Fitting a helical minibinder to a LuxR family regulator

How do you cover a surface where greasy side chains sit right beside charged loops? A binder must bury hydrocarbon while leaving polar groups either a partner or access to water. That is the problem posed by this site on a LuxR family transcriptional regulator from Bacteroidota.

Here is the target: MDPIRILLTDDHLIIRNGIKLMLKRHKQFKVVAEAGSGIEAINYLEKNHNDIDVVLMDIDMPEMNGIDATKVITNSFENIRVLVLSVHNEEPYIKSIIDAGAFGYALKDADTNEIVSAIETIANGKKYFSSEVSNIMINSLMNKQKGQAVEVDELSEREIDVIKLVASGATNKEVSDKLFISSRTVETHRRNIMDKLGLNNIAELIKYAIKRGYVDVD

And here is the starting minibinder, 70 residues long: SRAEAIQAEIDAAQLAGFGLRQRMFRGARRMMRERGITGDEERIRIIKRTERRAKRIIARRFAETLRRLQ

Predicted starting complex, target first:
């Protein structure tokens, strides 16, 4: 049986070597390559994606957002399955990783046996999410359905600020400038608002804002 | 051989660093549960601080290992 071929991505050399040594104790694995950043992983895969089955992706790297790297890899290389390792179990992180196309998500403090099992699971074409992560995903879906029923009461003060500006014709840059947040954060708010309200386009959002009185009619 | 023995000690130190990181994150999560820390911003800050501390301790212990093996 051929070993599962792994690209190991972590920005801390000593820790990465420890992970590599832990994986080498399992004959079903072969660490074929290493990367210190998401960009380095992408550059390696551009030339060598046929040599890799699984990418272990540390998304907590300081400069390159591992979520963005995961998205690039999953969109560019259909034969590769990404297992994300993270210290975060907060819903926004989990949702972003799932949306990026990761096949699995494990906490960095997971048992060695869990990490081993996760790699095997995704290499065999099945998704891996711990019970905690699965519960967070299920709760997110249930809240999205309920959010449509209670959308008025669940919009945050910040989300209302965003609606008012967008419905008044503000660009993401203008919203960013007025609310002192990044354009990425503005886009996240717009997406969250659209999801909460069950709206599919900006025209529906504007109609909603007018209906709710968020827009001044001059 | 001597070279093989040195490499085994380096390997053991690197495995210990990986294990230390896992234990430190488990400790941080336990502390947050025990103290009722549930806000995302505070939890993220604590975890990021824990990671920075783990990296410093691991690097220090690895440097000590290299000095001992000289």
């Amino acid at each position: 049986m051929d070993p599962i071929r792994i690209l190991l991505t972590d920005d801390h050399l000593i820790i990465r070597n420890g992970i590599k040594l832990m994986l080498k104790r399992h004959k079903q694995f072969k660490v074929v390559a290493e990367a210190g950043s998401g960009i380095e992983a992408i550059n390696y895969l551009e030339k060598n994606h046929n040599d890799i089955d699984v990418v272990l992706m540390d998304i907590d790297m300081p400069e390159m957002n591992g979520i963005d790297a995961t998205k690039v890899i999953t969109n560019s290389f259909e034969n590769i399955r990404v297992l994300v390792l993270s210290v975060h179990n907060e819903e926004p992180y989990i949702k972003s990783i799932i949306d990026a196309g990761a096949f699995g998500y494990a906490l960095k403090d997971a048992d060695t046996n869990e990490i081993v099992s996760a790699i095997e699971t995704i290499a065999n074409g099945k998704k891996y999410f711990s019970s905690e992560v699965s519960n967070i995903m299920i709760n997110s879906l249930m809240n999205k359905q309920k959010g449509q029923a209670v959308e008025v009461d669940e919009l945050s003060e910040r989300e209302i600020d965003v609606i008012k500006l967008v419905a008044s014709g503000a660009t993401n840059k203008e919203v960013s400038d007025k609310l002192f947040i990044s354009s990425r954060t503005v886009e996240t708010h717009r997406r969250n608002i659209m999801d909460k309200l069950g709206l599919n386009n900006i025209a529906e959002l504007i109609k909603y804002a007018i209906k709710r009185g968020y827009v001044d009619v001059d | 051989s001597r070279a093989e023995a040195i490499q085994a000690e380096i390997d053991a130190a690197q495995l210990a660093g990986f294990g230390l990181r896992q234990r430190m994150f488990r400790g941080a999560r336990r502390m947050m549960r025990e103290r009722g820390i549930t806000g995302d911003e505070e939890r993220i800050r604590i975890i990021k601080r824990t990671e920075r501390r783990a990296k410093r301790i691991i690097a220090r212990r690895f440097a000590e290992t290299l000095r001992r093996l000289q």

Every structure and every effect on binding here is computed, not measured. Each round makes a pair of edits to the incumbent, the best binder so far, so neither edit can take sole credit or blame.

Round 1 makes Q22->E in the binder's first helix and I47->Y in its second. Q22 rests on target D109 and hydrogen bonds to the A110 backbone; I47 touches target V87. The variant is predicted to bind far less tightly than the incumbent. No reliable pose emerges, though an acid beside target D109 and a bulky ring against V87 are both plausible liabilities.

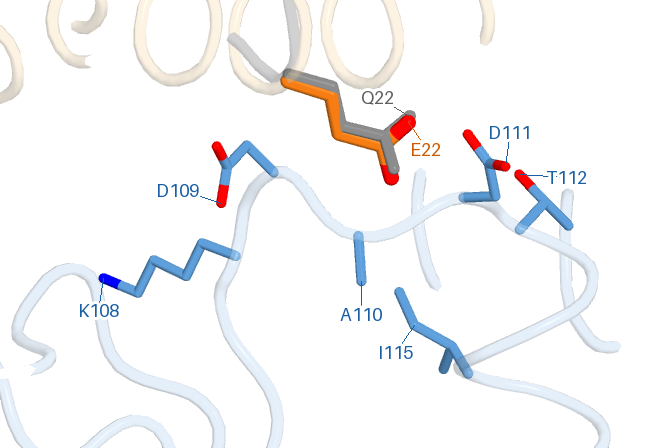
Q22->E overlaid on the earlier pose near target D109 and A110, with the old side chain gray, the new orange and target residues blue. Dashes in these pictures mark polar contacts in a single prediction; the description keeps to bonds found in a majority of the models.

Round 2 tries R21->K and Q22->A. R21 forms a salt bridge with target D10 and touches I15 and K108, while Q22 bonds to the target backbone. After these edits, the modelled hold is looser. The bridge and the backbone bond both vanish, suggesting that lysine lacks the reach, just as alanine lacks the amide.

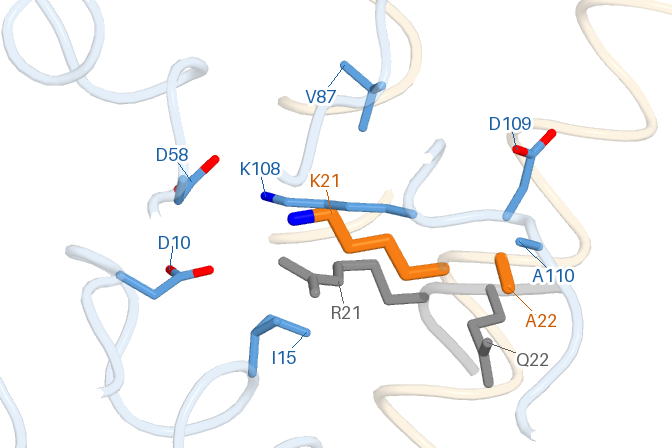
R21->K and Q22->A near target D10, K108 and A110.

Round 3 brings I58->V and A59->D to the second helix. I58 lies against target I14 and I15, and A59 grazes I14. The predicted effect is a much tighter hold, and this becomes the incumbent. V58 keeps its neighbours and adds target H12, to which D59 hydrogen bonds. A smaller branch beside a new polar partner may seat the helix better.

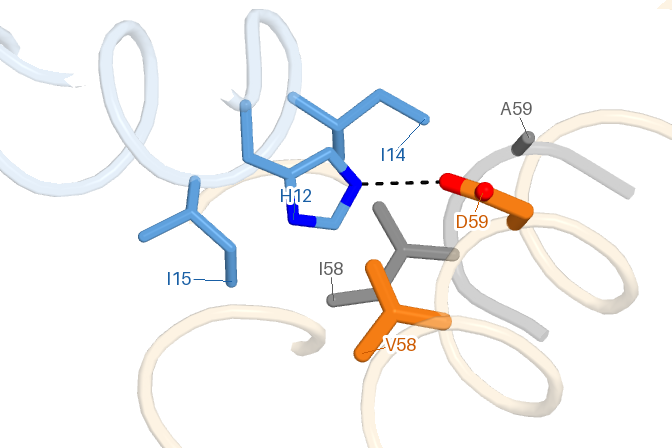
I58->V and A59->D beside target H12, I14 and I15.

Round 4 pairs L15->H with D40->N. L15 nestles against target L21 and M22; D40 touches target E90, close to E91. This variant is expected to bind far more weakly. N40 still meets E90, but H15 only skims target G18 and R25. A polar ring probably serves this greasy patch poorly.

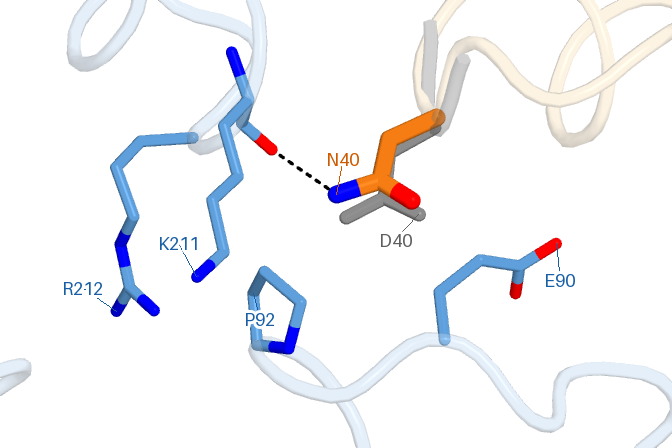
D40->N near target E90 and P92, with the old binder overlaid on the new pose.

Round 5 makes D11->G and R29->V. Binder D11 leans on target L21. R29 pairs with target D109, touches L107, and hydrogen bonds to N89 and the V87 backbone. With these edits, the computed grip is far looser, and no trustworthy pose results. Valine cannot supply arginine's polar bonds, and glycine may destabilize the helix.

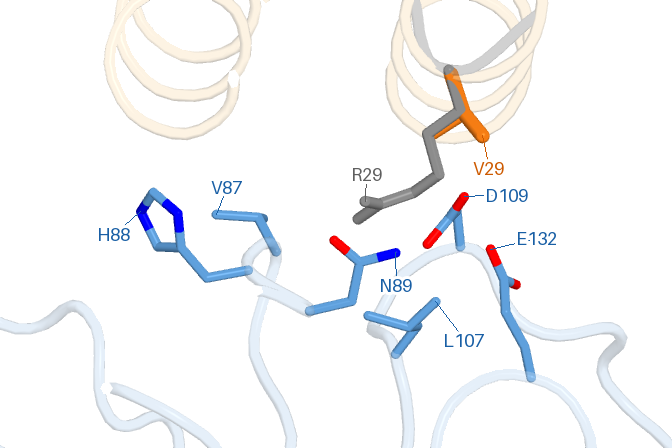
R29->V overlaid on the earlier pose near target V87, N89 and D109.

Round 6 tests F18->M and I44->R. F18 covers target G18 and I19, while I44 sits among target H88, E90 and Y93. The prediction is a looser hold. M18 adds target M22, but R44 merely brushes H88 and Y93, so lost packing there may be the cost.

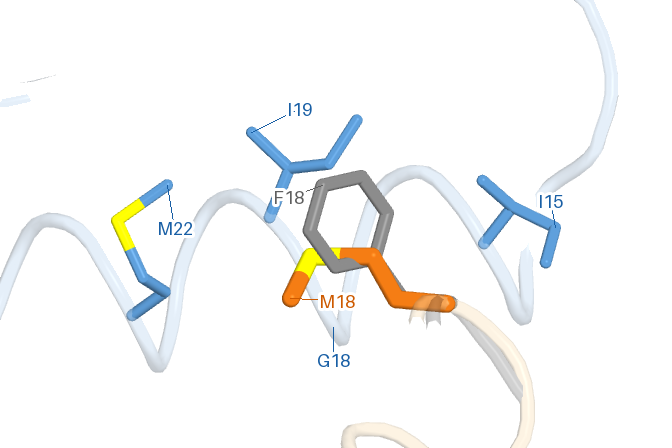
F18->M near target G18, I19 and M22, with the old binder overlaid on the new pose.

Round 7 combines R29->V with R43->K. R29 has its network around target D109, and R43 lies against target E90. The variant is predicted to bind much less tightly. Both replacements hardly reach the target. R29->V has now accompanied two large losses, which implicates it without isolating it.

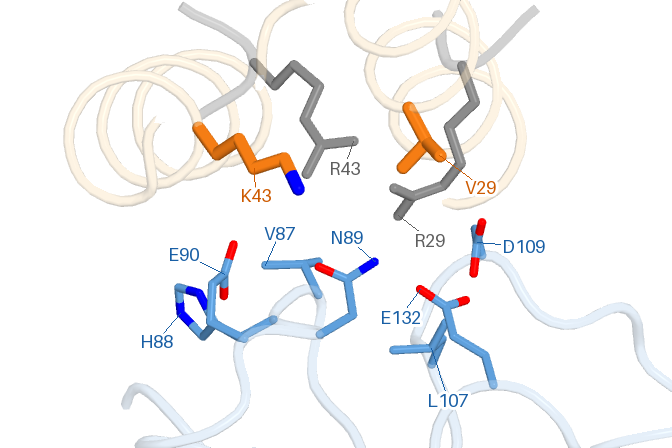
R29->V and R43->K near target V87, N89, E90 and D109.

Round 8 makes D11->M and Q14->A. Binder D11 touches target L21, and Q14 hydrogen bonds to target N17. Afterward, the modelled hold is far looser. Alanine cannot make that bond, but without a dependable pose the cause stays uncertain.

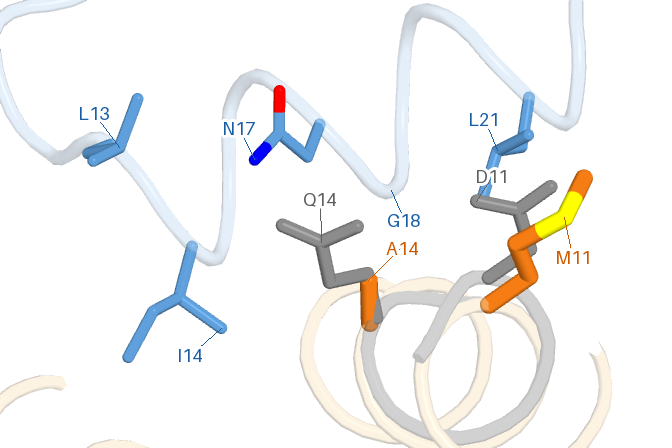
Q14->A and D11->M near target N17 and L21.

Round 9 tries F18->L and K55->R. F18 lies over target G18 and I19, and K55 against target H12. The predicted effect is a far tighter hold, so both edits join the incumbent. L18 adds target I15, while R55 keeps H12 and forms a salt bridge with target D11. Leucine may fit this helical face better, and the bridge may help.

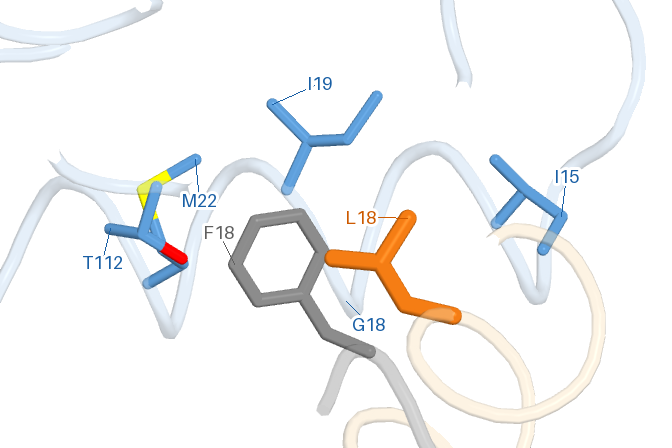
F18->L against target I15, G18 and I19.

Round 10 reverses charges with D11->R and E41->R. Binder D11 rests on target L21; E41 has no lasting partner. This variant is expected to bind less tightly. R11 retains L21, and R41 grazes target I160 and Y214. Nearby, binder Q14 loses its hydrogen bond and L15 leaves target M22, perhaps reflecting a shifted first helix.

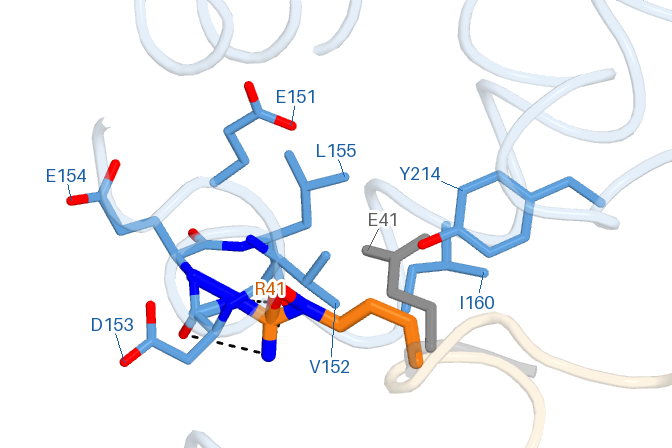
E41->R near target I160 and Y214, with the old binder overlaid on the new pose.

Round 11 shortens acids with E41->D and E51->D. E41 is unengaged, and E51 touches target V87. After these edits, the computed hold is about the same, and the incumbent stays. D41 remains free, while D51 sits near the like charge of target D60 without evident net cost.

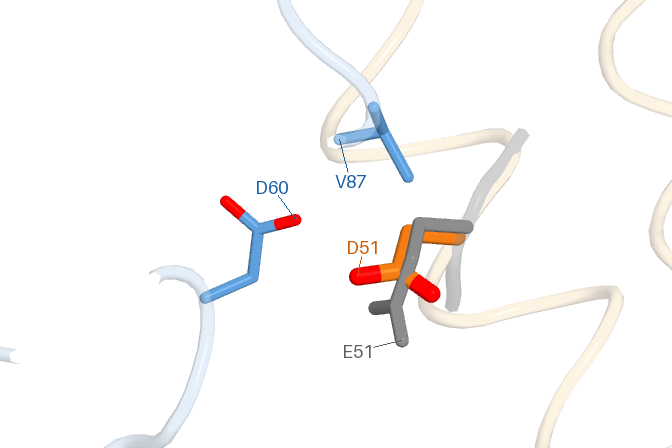
E51->D near target D60 and V87.

Round 12 makes R55->W and F62->H. R55 bridges to target D11 and touches H12; F62 covers target I14. The predicted hold is looser. Both new rings keep those neighbours, but the salt bridge goes, and histidine is probably a poorer match for isoleucine.

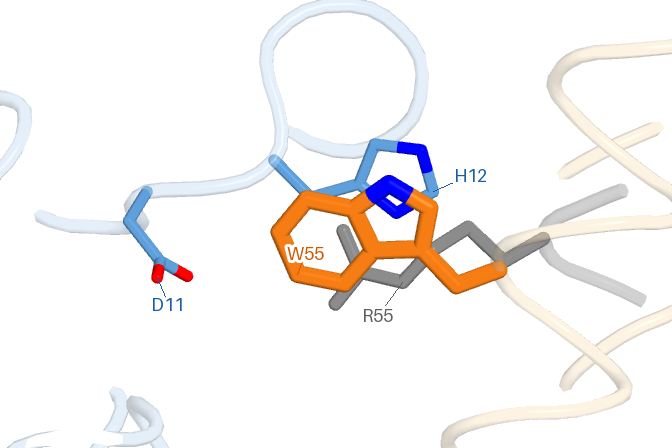
R55->W beside target D11 and H12.

Round 13 pairs Q14->Y with R55->K. Q14 touches target I14 and bonds to N17, while R55 pairs with target D11. The variant is predicted to bind more weakly. Y14 preserves its contacts and adds target L21, whereas K55 keeps only H12. Either the missing bridge or tyrosine's bulk could be responsible.

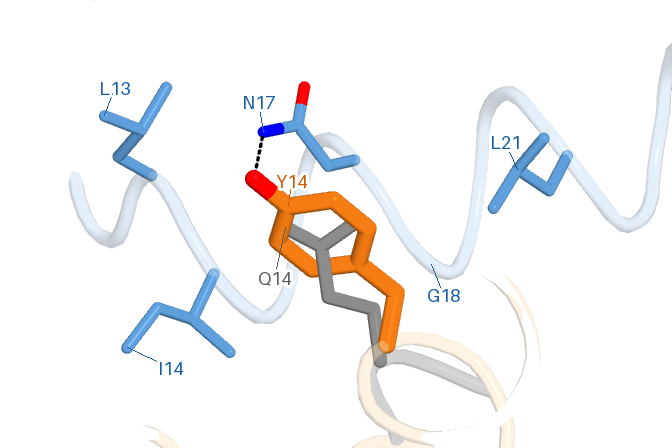
Q14->Y near target I14, N17 and L21.

Round 14 tests L18->M and R43->V. L18 meets target I15, G18 and I19, and R43 hydrogen bonds to target N89. With these edits, the modelled grip loosens. M18 trades target I15 for M22; V43 touches target E90 but gives up the bond. That loss, or methionine's flexibility, may explain it.

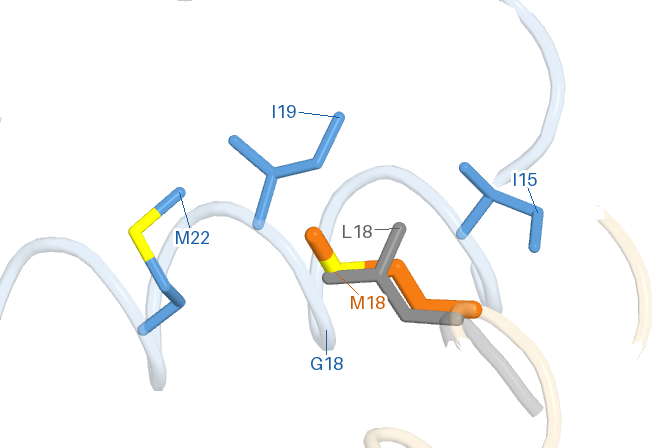
L18->M among target I15, G18, I19 and M22.

Round 15 brings F25->L and R55->H. F25 lies against target V87, K108 and D109, while R55 engages target D11 and H12. The predicted effect is a tighter hold, making this the incumbent. L25 keeps the same neighbours, H55 retains only H12, and binder R43 gains a salt bridge with target E90. Leucine may settle more easily between the loops, and the bridge from position 55 appears dispensable.

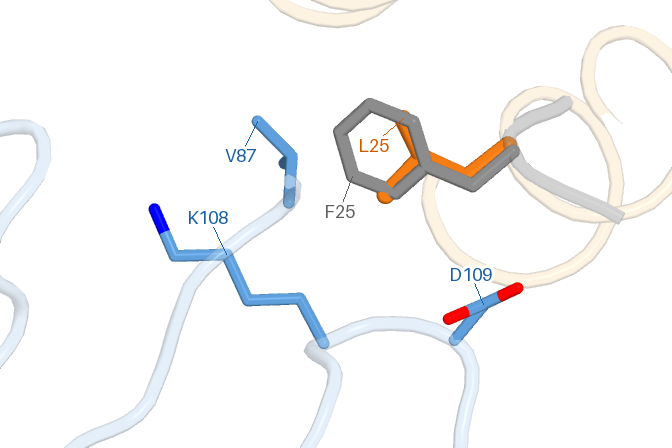
F25->L against target V87, K108 and D109.

Round 16 makes R21->Y and H55->K. R21 touches target I15 and the similarly charged K108; H55 rests on target H12. The variant is expected to bind about as tightly as the incumbent, which stays. Y21 hydrogen bonds to K108, but K55 now brings positive charge near it, so the effects may cancel.

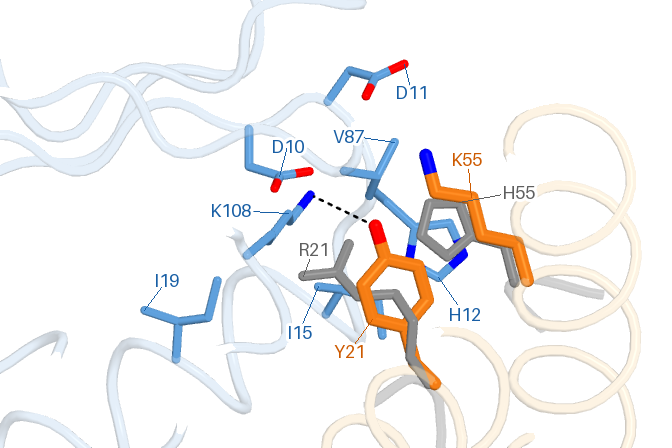
R21->Y and H55->K near target H12, I15 and K108.

The best of the series, then, comes from round 15. It carries F18->L, F25->L, K55->H, I58->V and A59->D, has a confidently modelled interface, and is predicted to bind far more tightly than the start.

Its sequence is: SRAEAIQAEIDAAQLAGLGLRQRMLRGARRMMRERGITGDEERIRIIKRTERRAHRIVDRRFAETLRRLQ

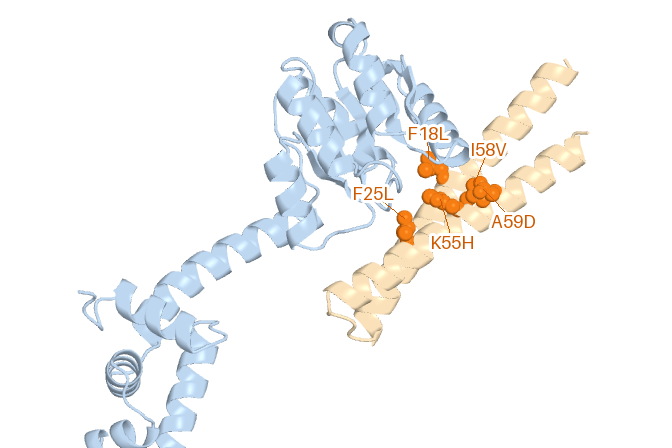
The final complex, with the target pale blue, the binder pale orange and side chains that differ from the start as orange spheres.

So what does this target want? Over its greasy helix, the predictions favor hydrophobic binder residues: L15 against target L21 and M22, L18 over G18 and I19, and V58 and F62 around I14. Along the loops they favor binder L25 and I47 on target V87, and binder I44 beside target H88 and Y93.

Around that packing, they favor well-placed polar groups: binder Q14 for target N17, Q22 and R26 for the backbone around target D109, R29 for its carboxylate, R43 for target N89 and E90, and D59 for target H12. Binder positions 21, 51 and 55 appear to allow some choice.

Remembering that every edit comes paired, the predictions argue against shortening binder R29, removing the amides at 14 and 22, replacing binder D11, using methionine at 18, or putting polar side chains at 15, 44 and 62.